# Editing a minibinder against a response regulator

The target is a response regulator, with this sequence: MSAAQIHTIAIVDDDQGIREALDDLVKSCGYESRLFASAEEYLAYEAQSDIDCMLVDVKMPGLSGIELQAELNKQTAHPPMIFMTSFEDDRTRNAAMEGGAFAFLGKPVDVTKLLDHLEHALRS

Starting minibinder: SKDEETLNALFRAFIQMLRDFKKEKGTDDMPSKKEIRDLLKEFREKYKDKADPKSVERVISFFEYLILN

Co-folded model of the target and the binder:
Amino acid sequence: MSAAQIHTIAIVDDDQGIREALDDLVKSCGYESRLFASAEEYLAYEAQSDIDCMLVDVKMPGLSGIELQAELNKQTAHPPMIFMTSFEDDRTRNAAMEGGAFAFLGKPVDVTKLLDHLEHALRS
Amino acid sequence: SKDEETLNALFRAFIQMLRDFKKEKGTDDMPSKKEIRDLLKEFREKYKDKADPKSVERVISFFEYLILN
Repeated sequence: MSAAQIHTIAIVDDDQGIREALDDLVKSCGYESRLFASAEEYLAYEAQSDIDCMLVDVKMPGLSGIELQAELNKQTAHPPMIFMTSFEDDRTRNAAMEGGAFAFLGKPVDVTKLLDHLEHALRS
Repeated sequence: SKDEETLNALFRAFIQMLRDFKKEKGTDDMPSKKEIRDLLKEFREKYKDKADPKSVERVISFFEYLILN
């Protein structure tokens, strides 16, 4: 168990209720979080290097989660991305995974799977 | 704070109830909406005399929002 570092999770979702719920959830498990209401807000964040993993909604006003992924893939590195969306959008799932997503989860969110994915994504 | 620590412990307690439920069923599939509601009722009953009622209800409300929405 690594007690020396507290990992910071970015939560990118335009739904305030979802952001607050996910914030409570990840903090309850010993993580820190940074909340973003849009992809553009994340892209403008100057301390992205402090983010260890991202929870990203696919469908958002402005840039989608997939478009955010494409922008981040232009950088030298970015944290692993776990996407959340409805299962009926299979083309979006395939695009996320082809773009290198760590995982893709449907809504409603399976909390135990989400937390397992976070733990695995944060293993060095 | 003590209130934050209590809330976090209650979150982890319900998460553990979800993990235990999946283990007993032998599946990693998400519990049905009815099963989630039953687990939340069990959670409320188990902690009603052991923890601050506002914290218990906050955990229930967040899981209802996040999982059942």

Every structure and effect described here comes from a computed prediction of the interface, not from a measurement.

## Round 1: tyrosine in place of Arg12

Arg12, on the binder's first helix, forms a hydrogen bond to the backbone of target Ser28. What happens with tyrosine in its place?

The edit is predicted to impair binding severely and is dropped. Tyr12 lies against target Cys29, and the hydrogen bond is gone. The likelier problem is the broad, rigid ring, which may fit poorly where a flexible arginine can bend away.

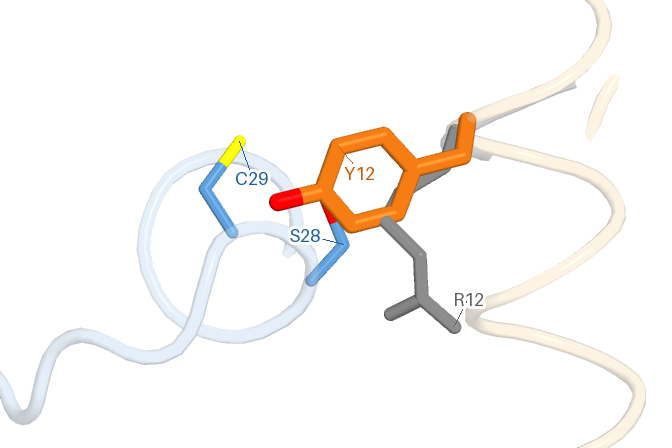
Tyrosine (orange) in place of the binder's Arg12 (gray), with target Ser28 and Cys29 in blue. The close-ups each come from a single predicted structure, whose polar contacts are dashed; the text counts only contacts that most of the models share.

## Round 2: threonine in place of Tyr65

On the binder's third helix, Tyr65 hydrogen-bonds to target Asp15 and rests against target Gly17 and Ile18. How does threonine fare here?

It is expected to hurt, so tyrosine stays. Thr65 only grazes Gly17 and Ile18 and makes no bond to Asp15. Threonine also carries a hydroxyl, but is probably too short to deliver it.

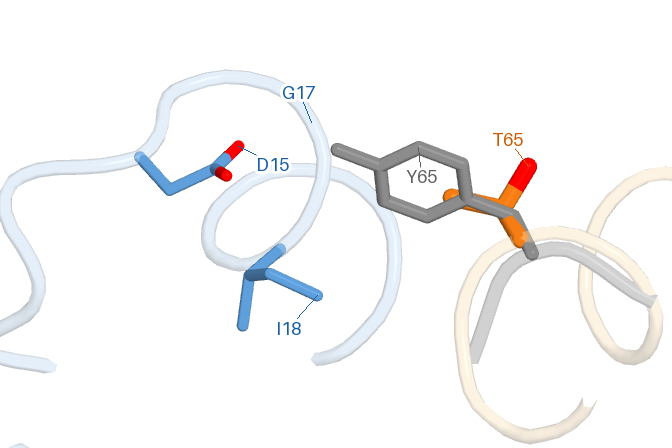
Threonine in place of binder Tyr65, with target Asp15, Gly17 and Ile18.

## Round 3: tryptophan in place of Asn8

Asn8, early in the binder's first helix, touches target Ser28. What does a much larger tryptophan do?

Predicted binding is about the same, and the edit is not kept. Trp8 reaches target Asp24 and Lys27 as well as Ser28, but covering these polar residues with a ring may offer little.

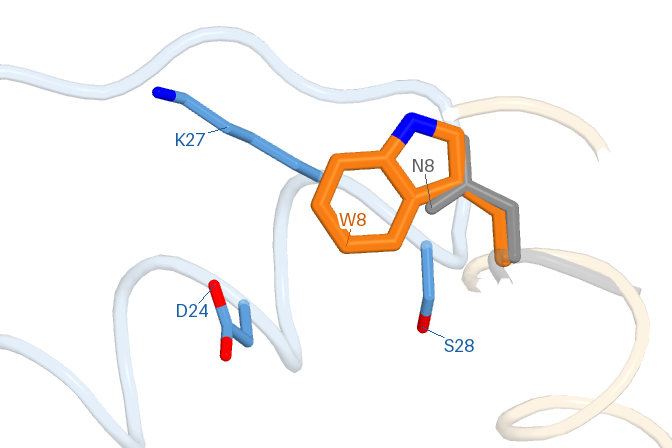
Tryptophan in place of binder Asn8, with target Asp24, Lys27 and Ser28.

## Round 4: glutamate in place of Lys22

Lys22, on the binder's first helix, makes a salt bridge with target Asp110 and a hydrogen bond to target Thr112. What follows when glutamate reverses the charge?

The reversal is computed to be unfavorable, and lysine remains. Glu22 still bonds to Thr112 and leans on it, while binder Asp28 gains a backbone hydrogen bond to target Lys113. However, a negative charge now sits near Asp110, and trading attraction for repulsion probably outweighs that gain.

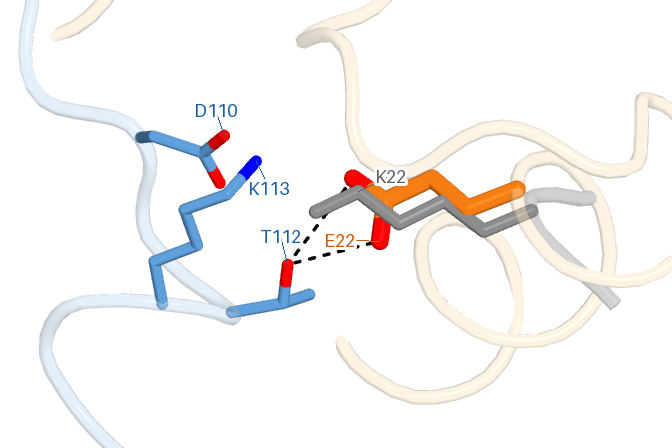
Glutamate in place of binder Lys22, with target Asp110, Thr112 and Lys113.

## Round 5: phenylalanine in place of Asp29

Asp29, in a binder loop, only brushes target Asp110. Does phenylalanine make a difference?

It is predicted to impair binding and is set aside. Phe29 has the same marginal contact, so the contacts do not explain the result. Aspartate may simply suit the loop's shape or exposure better.

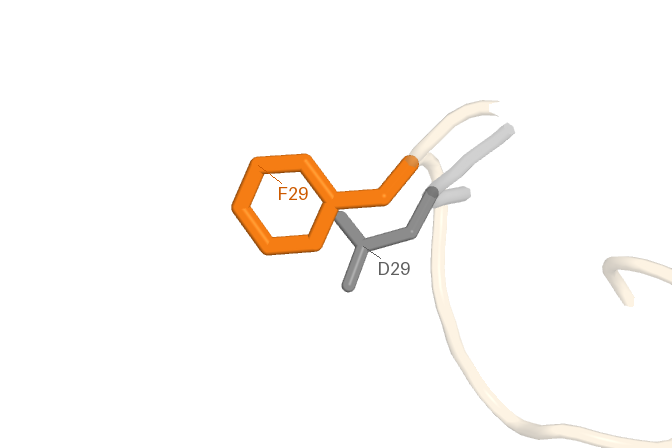
Phenylalanine in place of binder Asp29, with no target residue near enough to draw.

## Round 6: isoleucine in place of Phe63

The binder's Phe63, on the third helix, presses against target Val111. What comes of using isoleucine, a smaller hydrophobic residue?

This swap is expected to hurt, and Phe63 stays. Ile63 makes no consistent contact with the target, which suggests that the ring's reach matters as well as its hydrophobicity.

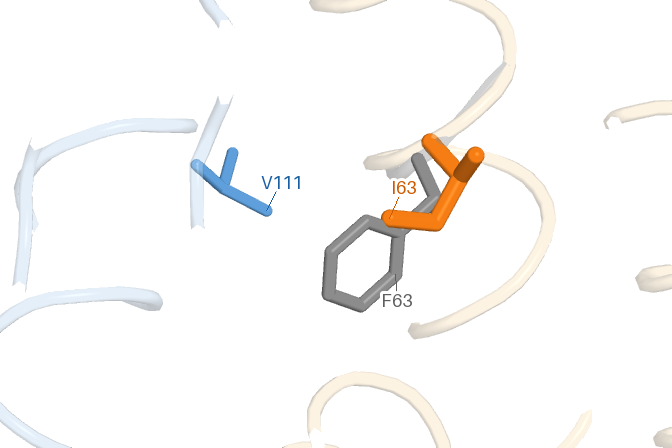
Isoleucine in place of binder Phe63, with target Val111.

## Round 7: phenylalanine in place of Ile15

Ile15, midway along the binder's first helix, nestles against target Val111 and Leu115. How does this hydrophobic patch respond to phenylalanine?

The edit is computed to be strongly unfavorable and is discarded. Phe15 keeps both contacts and adds target Leu25, but binder Leu66 loses touch with target Val109. The ring may be too bulky, shifting the way the binder sits.

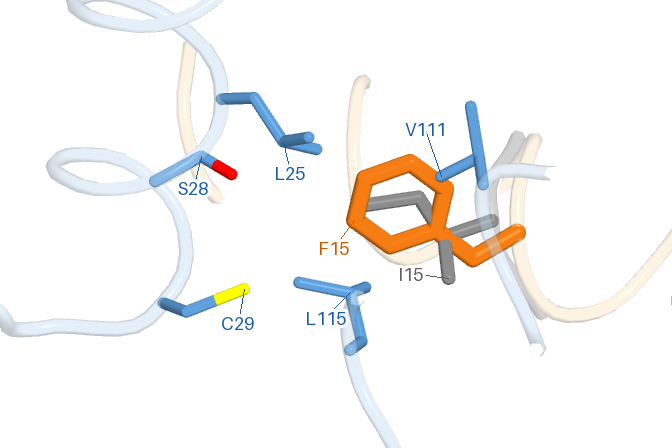
Phenylalanine in place of binder Ile15, with target residues including Leu25, Val111 and Leu115.

## Round 8: valine in place of Phe62

Phe62, on the binder's third helix, lies against target Ala21. What happens when its ring gives way to valine?

Valine is predicted to improve binding greatly, making this the best design so far and the basis for further edits. Val62 touches target Ala21 and Asp24. Binder Leu66 also exchanges its packing against target Val109 for a hydrogen bond between their backbones. A smaller side chain plausibly lets the helix settle more snugly against the target.

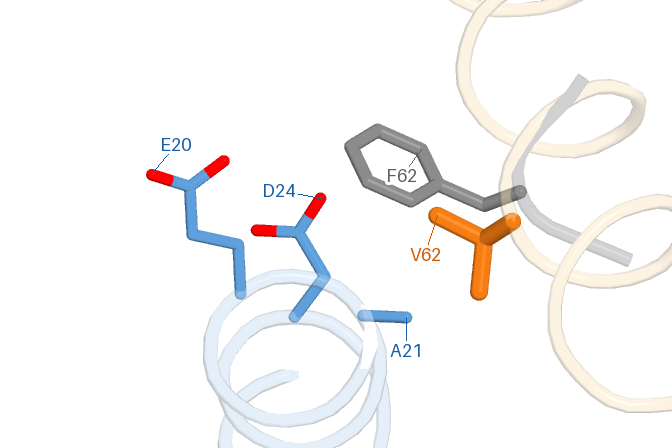
Valine in place of binder Phe62, with target Glu20, Ala21 and Asp24.

## Round 9: histidine in place of Asn8

With Val62 carried forward, the binder's Asn8 still touches target Ser28. What does histidine bring to position 8?

It is expected to make little difference, so asparagine stays. His8 meets target Lys27 as well as Ser28, an added contact that seems to be worth little.

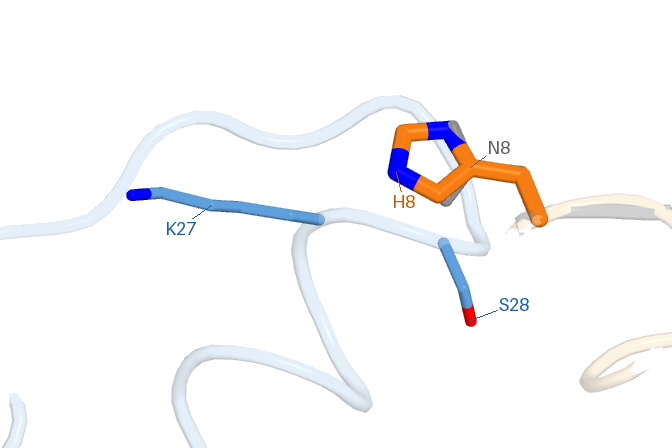
Histidine in place of binder Asn8, with target Lys27 and Ser28.

## Round 10: glutamate in place of Asp49

Asp49 sits in a binder loop and has no lasting contact with the target. Does lengthening it to glutamate matter?

The edit is computed to be neutral and is not adopted. Glu49 also stays clear of the target and keeps the same charge, so the interface presumably feels no change.

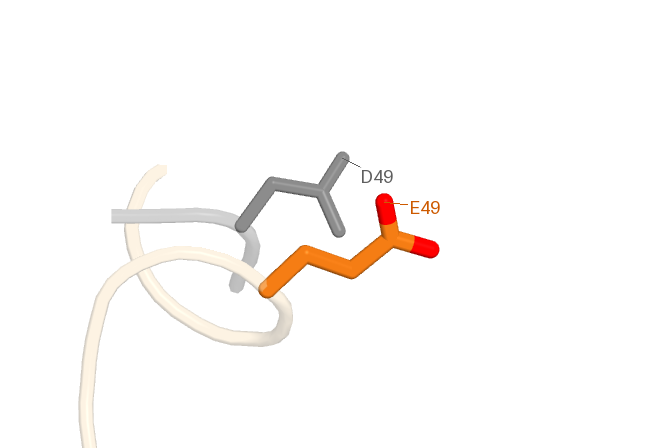
Glutamate in place of binder Asp49, with no target residue close enough to show.

## Round 11: valine in place of Ile15

In the best design so far, binder Ile15 contacts target Leu25 and Leu115. What if it is trimmed to valine?

Predicted binding holds about steady, and isoleucine is retained. Val15 loses Leu25 but keeps Leu115. A compact, branched side chain appears sufficient here, in contrast to the poorly tolerated phenylalanine.

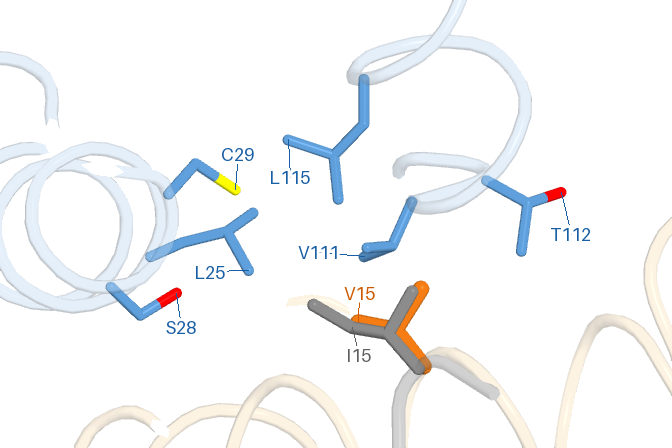
Valine in place of binder Ile15, with target residues including Leu25, Val111 and Leu115.

## Round 12: threonine in place of Arg12

The binder's Arg12 still hydrogen-bonds to the backbone of target Ser28. How does a short threonine compare?

It is expected neither to help nor to hurt, and Arg12 stays. Thr12 has no stable target contact, while binder Phe11 picks up target Leu25. The hydrogen bond therefore looks dispensable. That points to bulk as tyrosine's problem in round 1, although that round preceded the Val62 edit.

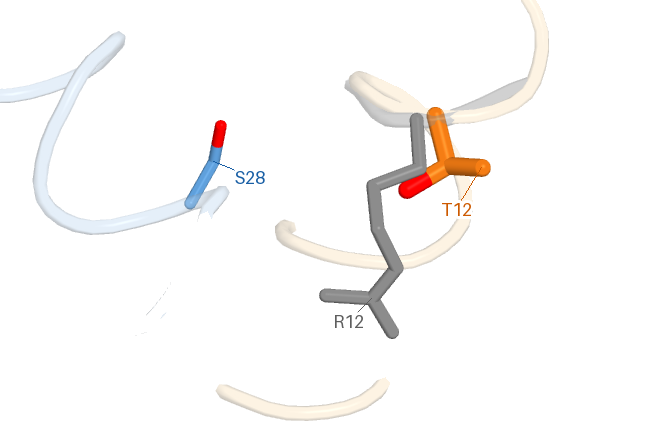
Threonine in place of binder Arg12, with target Ser28.

## Round 13: tyrosine in place of Asn8

Binder Asn8 rests on target Ser28. What is the effect of tyrosine, with its ring and hydroxyl?

Binding is predicted to be much the same, and the edit is left out. Like histidine, Tyr8 touches target Lys27 and Ser28, probably too near the exposed edge of the interface to add much.

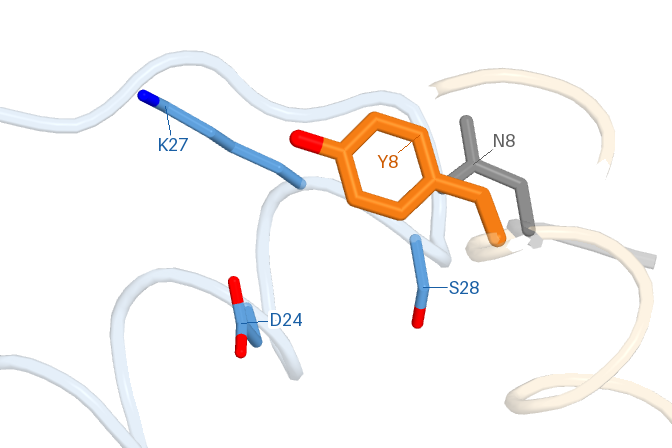
Tyrosine in place of binder Asn8, with target Asp24, Lys27 and Ser28.

## Round 14: methionine in place of Ile67

Ile67, near the end of the binder's third helix, contacts target Val111. How does an unbranched methionine do?

The edit is computed to be favorable, and Met67 joins Val62 in the best design so far. Met67 keeps the contact with Val111, which binder Leu66 now reaches too. Methionine's flexibility may let these neighbors fit together around the target's valine.

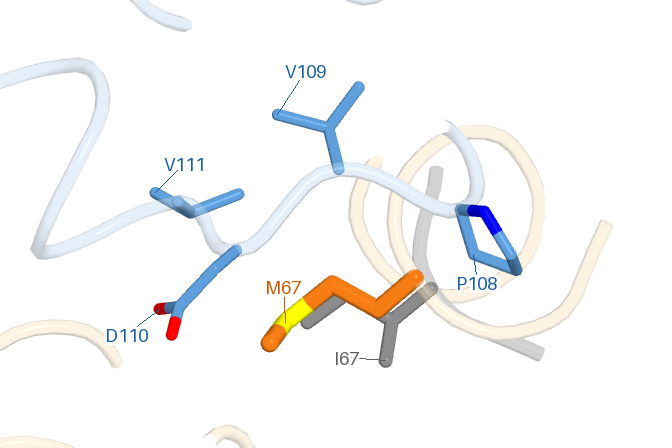
Methionine in place of binder Ile67, with target Pro108, Val109, Asp110 and Val111.

## Round 15: tryptophan in place of Asn69

Asn69, at the very end of the binder, just skims target Pro108. What changes with tryptophan there?

Little change in binding is expected, and asparagine remains. Despite its size, Trp69 also makes only glancing contact with Pro108. The chain end may be too mobile to hold a ring in place.

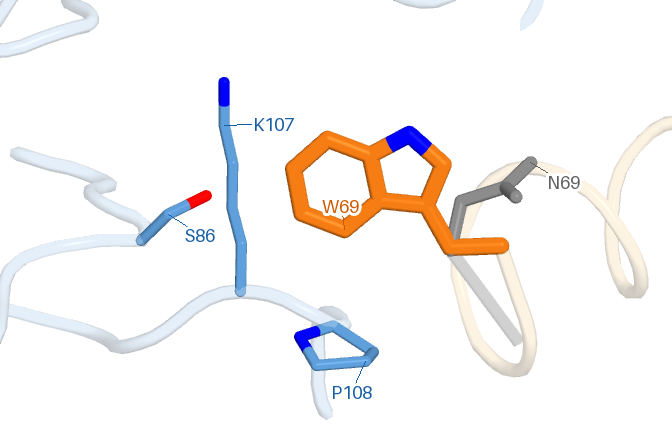
Tryptophan in place of binder Asn69, with target Ser86, Lys107 and Pro108.

## Round 16: tryptophan in place of Ile15

With Val62 and Met67 present, the binder's Ile15 touches target Leu115. How does tryptophan fare in its place?

It is predicted to impair binding sharply, so isoleucine stays. Trp15 contacts target Leu25, Cys29 and Leu115. As with phenylalanine, the extra contacts probably reflect crowding in a space suited to something smaller.

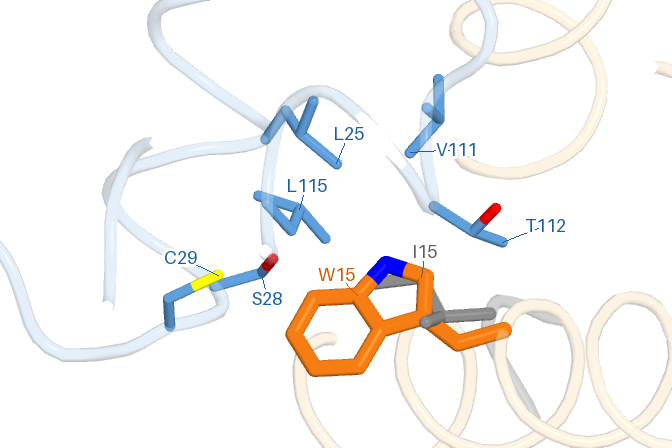
Tryptophan in place of binder Ile15, with target residues including Leu25, Cys29 and Leu115.

## Round 17: phenylalanine in place of Asn8

The binder's Asn8 continues to lie against target Ser28. What does the wholly nonpolar ring of phenylalanine do?

Computed binding hardly moves, and the edit is not carried forward. Phe8 touches target Lys27 and Ser28, and binder Ile15 regains target Leu25. Position 8 seems indifferent to which ring it carries.

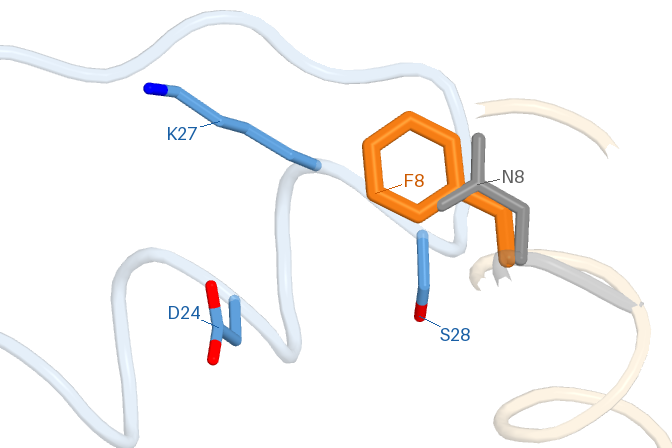
Phenylalanine in place of binder Asn8, with target Asp24, Lys27 and Ser28.

## Round 18: threonine in place of Phe11

Phe11, on the binder's first helix, lies across target Asp24 and Ser28. What happens when threonine replaces it?

The edit is expected to be roughly neutral, and Phe11 stays. Thr11 touches target Leu25 and Ser28, while binder Arg12 now leans on Ser28 and binder Ile15 on Leu25. These adjustments may make up for the missing ring.

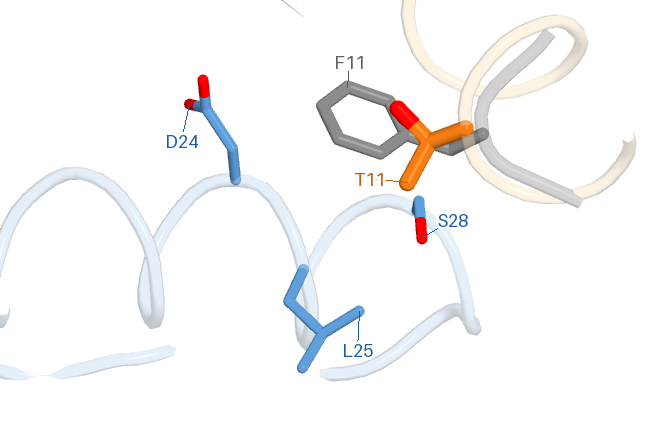
Threonine in place of binder Phe11, with target Asp24, Leu25 and Ser28.

## The design with Val62 and Met67

The best design overall has valine in place of Phe62 and methionine in place of Ile67. It is predicted to bind far better than the starting design, and its interface is modelled with confidence.

Final sequence: SKDEETLNALFRAFIQMLRDFKKEKGTDDMPSKKEIRDLLKEFREKYKDKADPKSVERVISVFEYLMLN

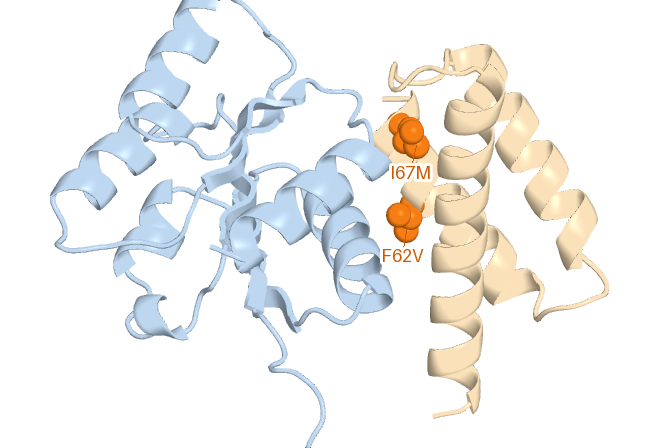
The whole final complex, with the target in pale blue, the binder in pale orange and the side chains of binder Val62 and Met67 as orange spheres.

## What this target wants from a binder

The predictions favor closely fitted hydrophobic side chains over target Ala21, Leu22, Leu25, Val111 and Leu115. On the binder's third helix, that means a small valine at 62, the reach of phenylalanine at 63 and a flexible methionine at 67, with Leu66 bonding backbone to backbone with target Val109. On the first helix, position 15 suits a compact isoleucine or valine.

Around this core, the modelled interface pairs opposite charges: binder Lys22 with target Asp110, binder Arg19 with target Asp116, and binder Arg58 with target Asp24. Of these, only Lys22 is tested by an edit. Binder Leu18 and Met30, also unedited, rest on target Thr112 and the target's Pro108 to Asp110 loop, respectively.

In the binder, the predictions disfavor large rings at 15, tyrosine at 12, a negative charge at 22 and phenylalanine at 29. They also prefer tyrosine to threonine at 65 in the starting design, though Tyr65 is not among the final design's steady contacts. The edits tried at 8, 11, 49 and 69 leave predicted binding about the same. Overall, fit within the core appears to matter more than added contact at the rim.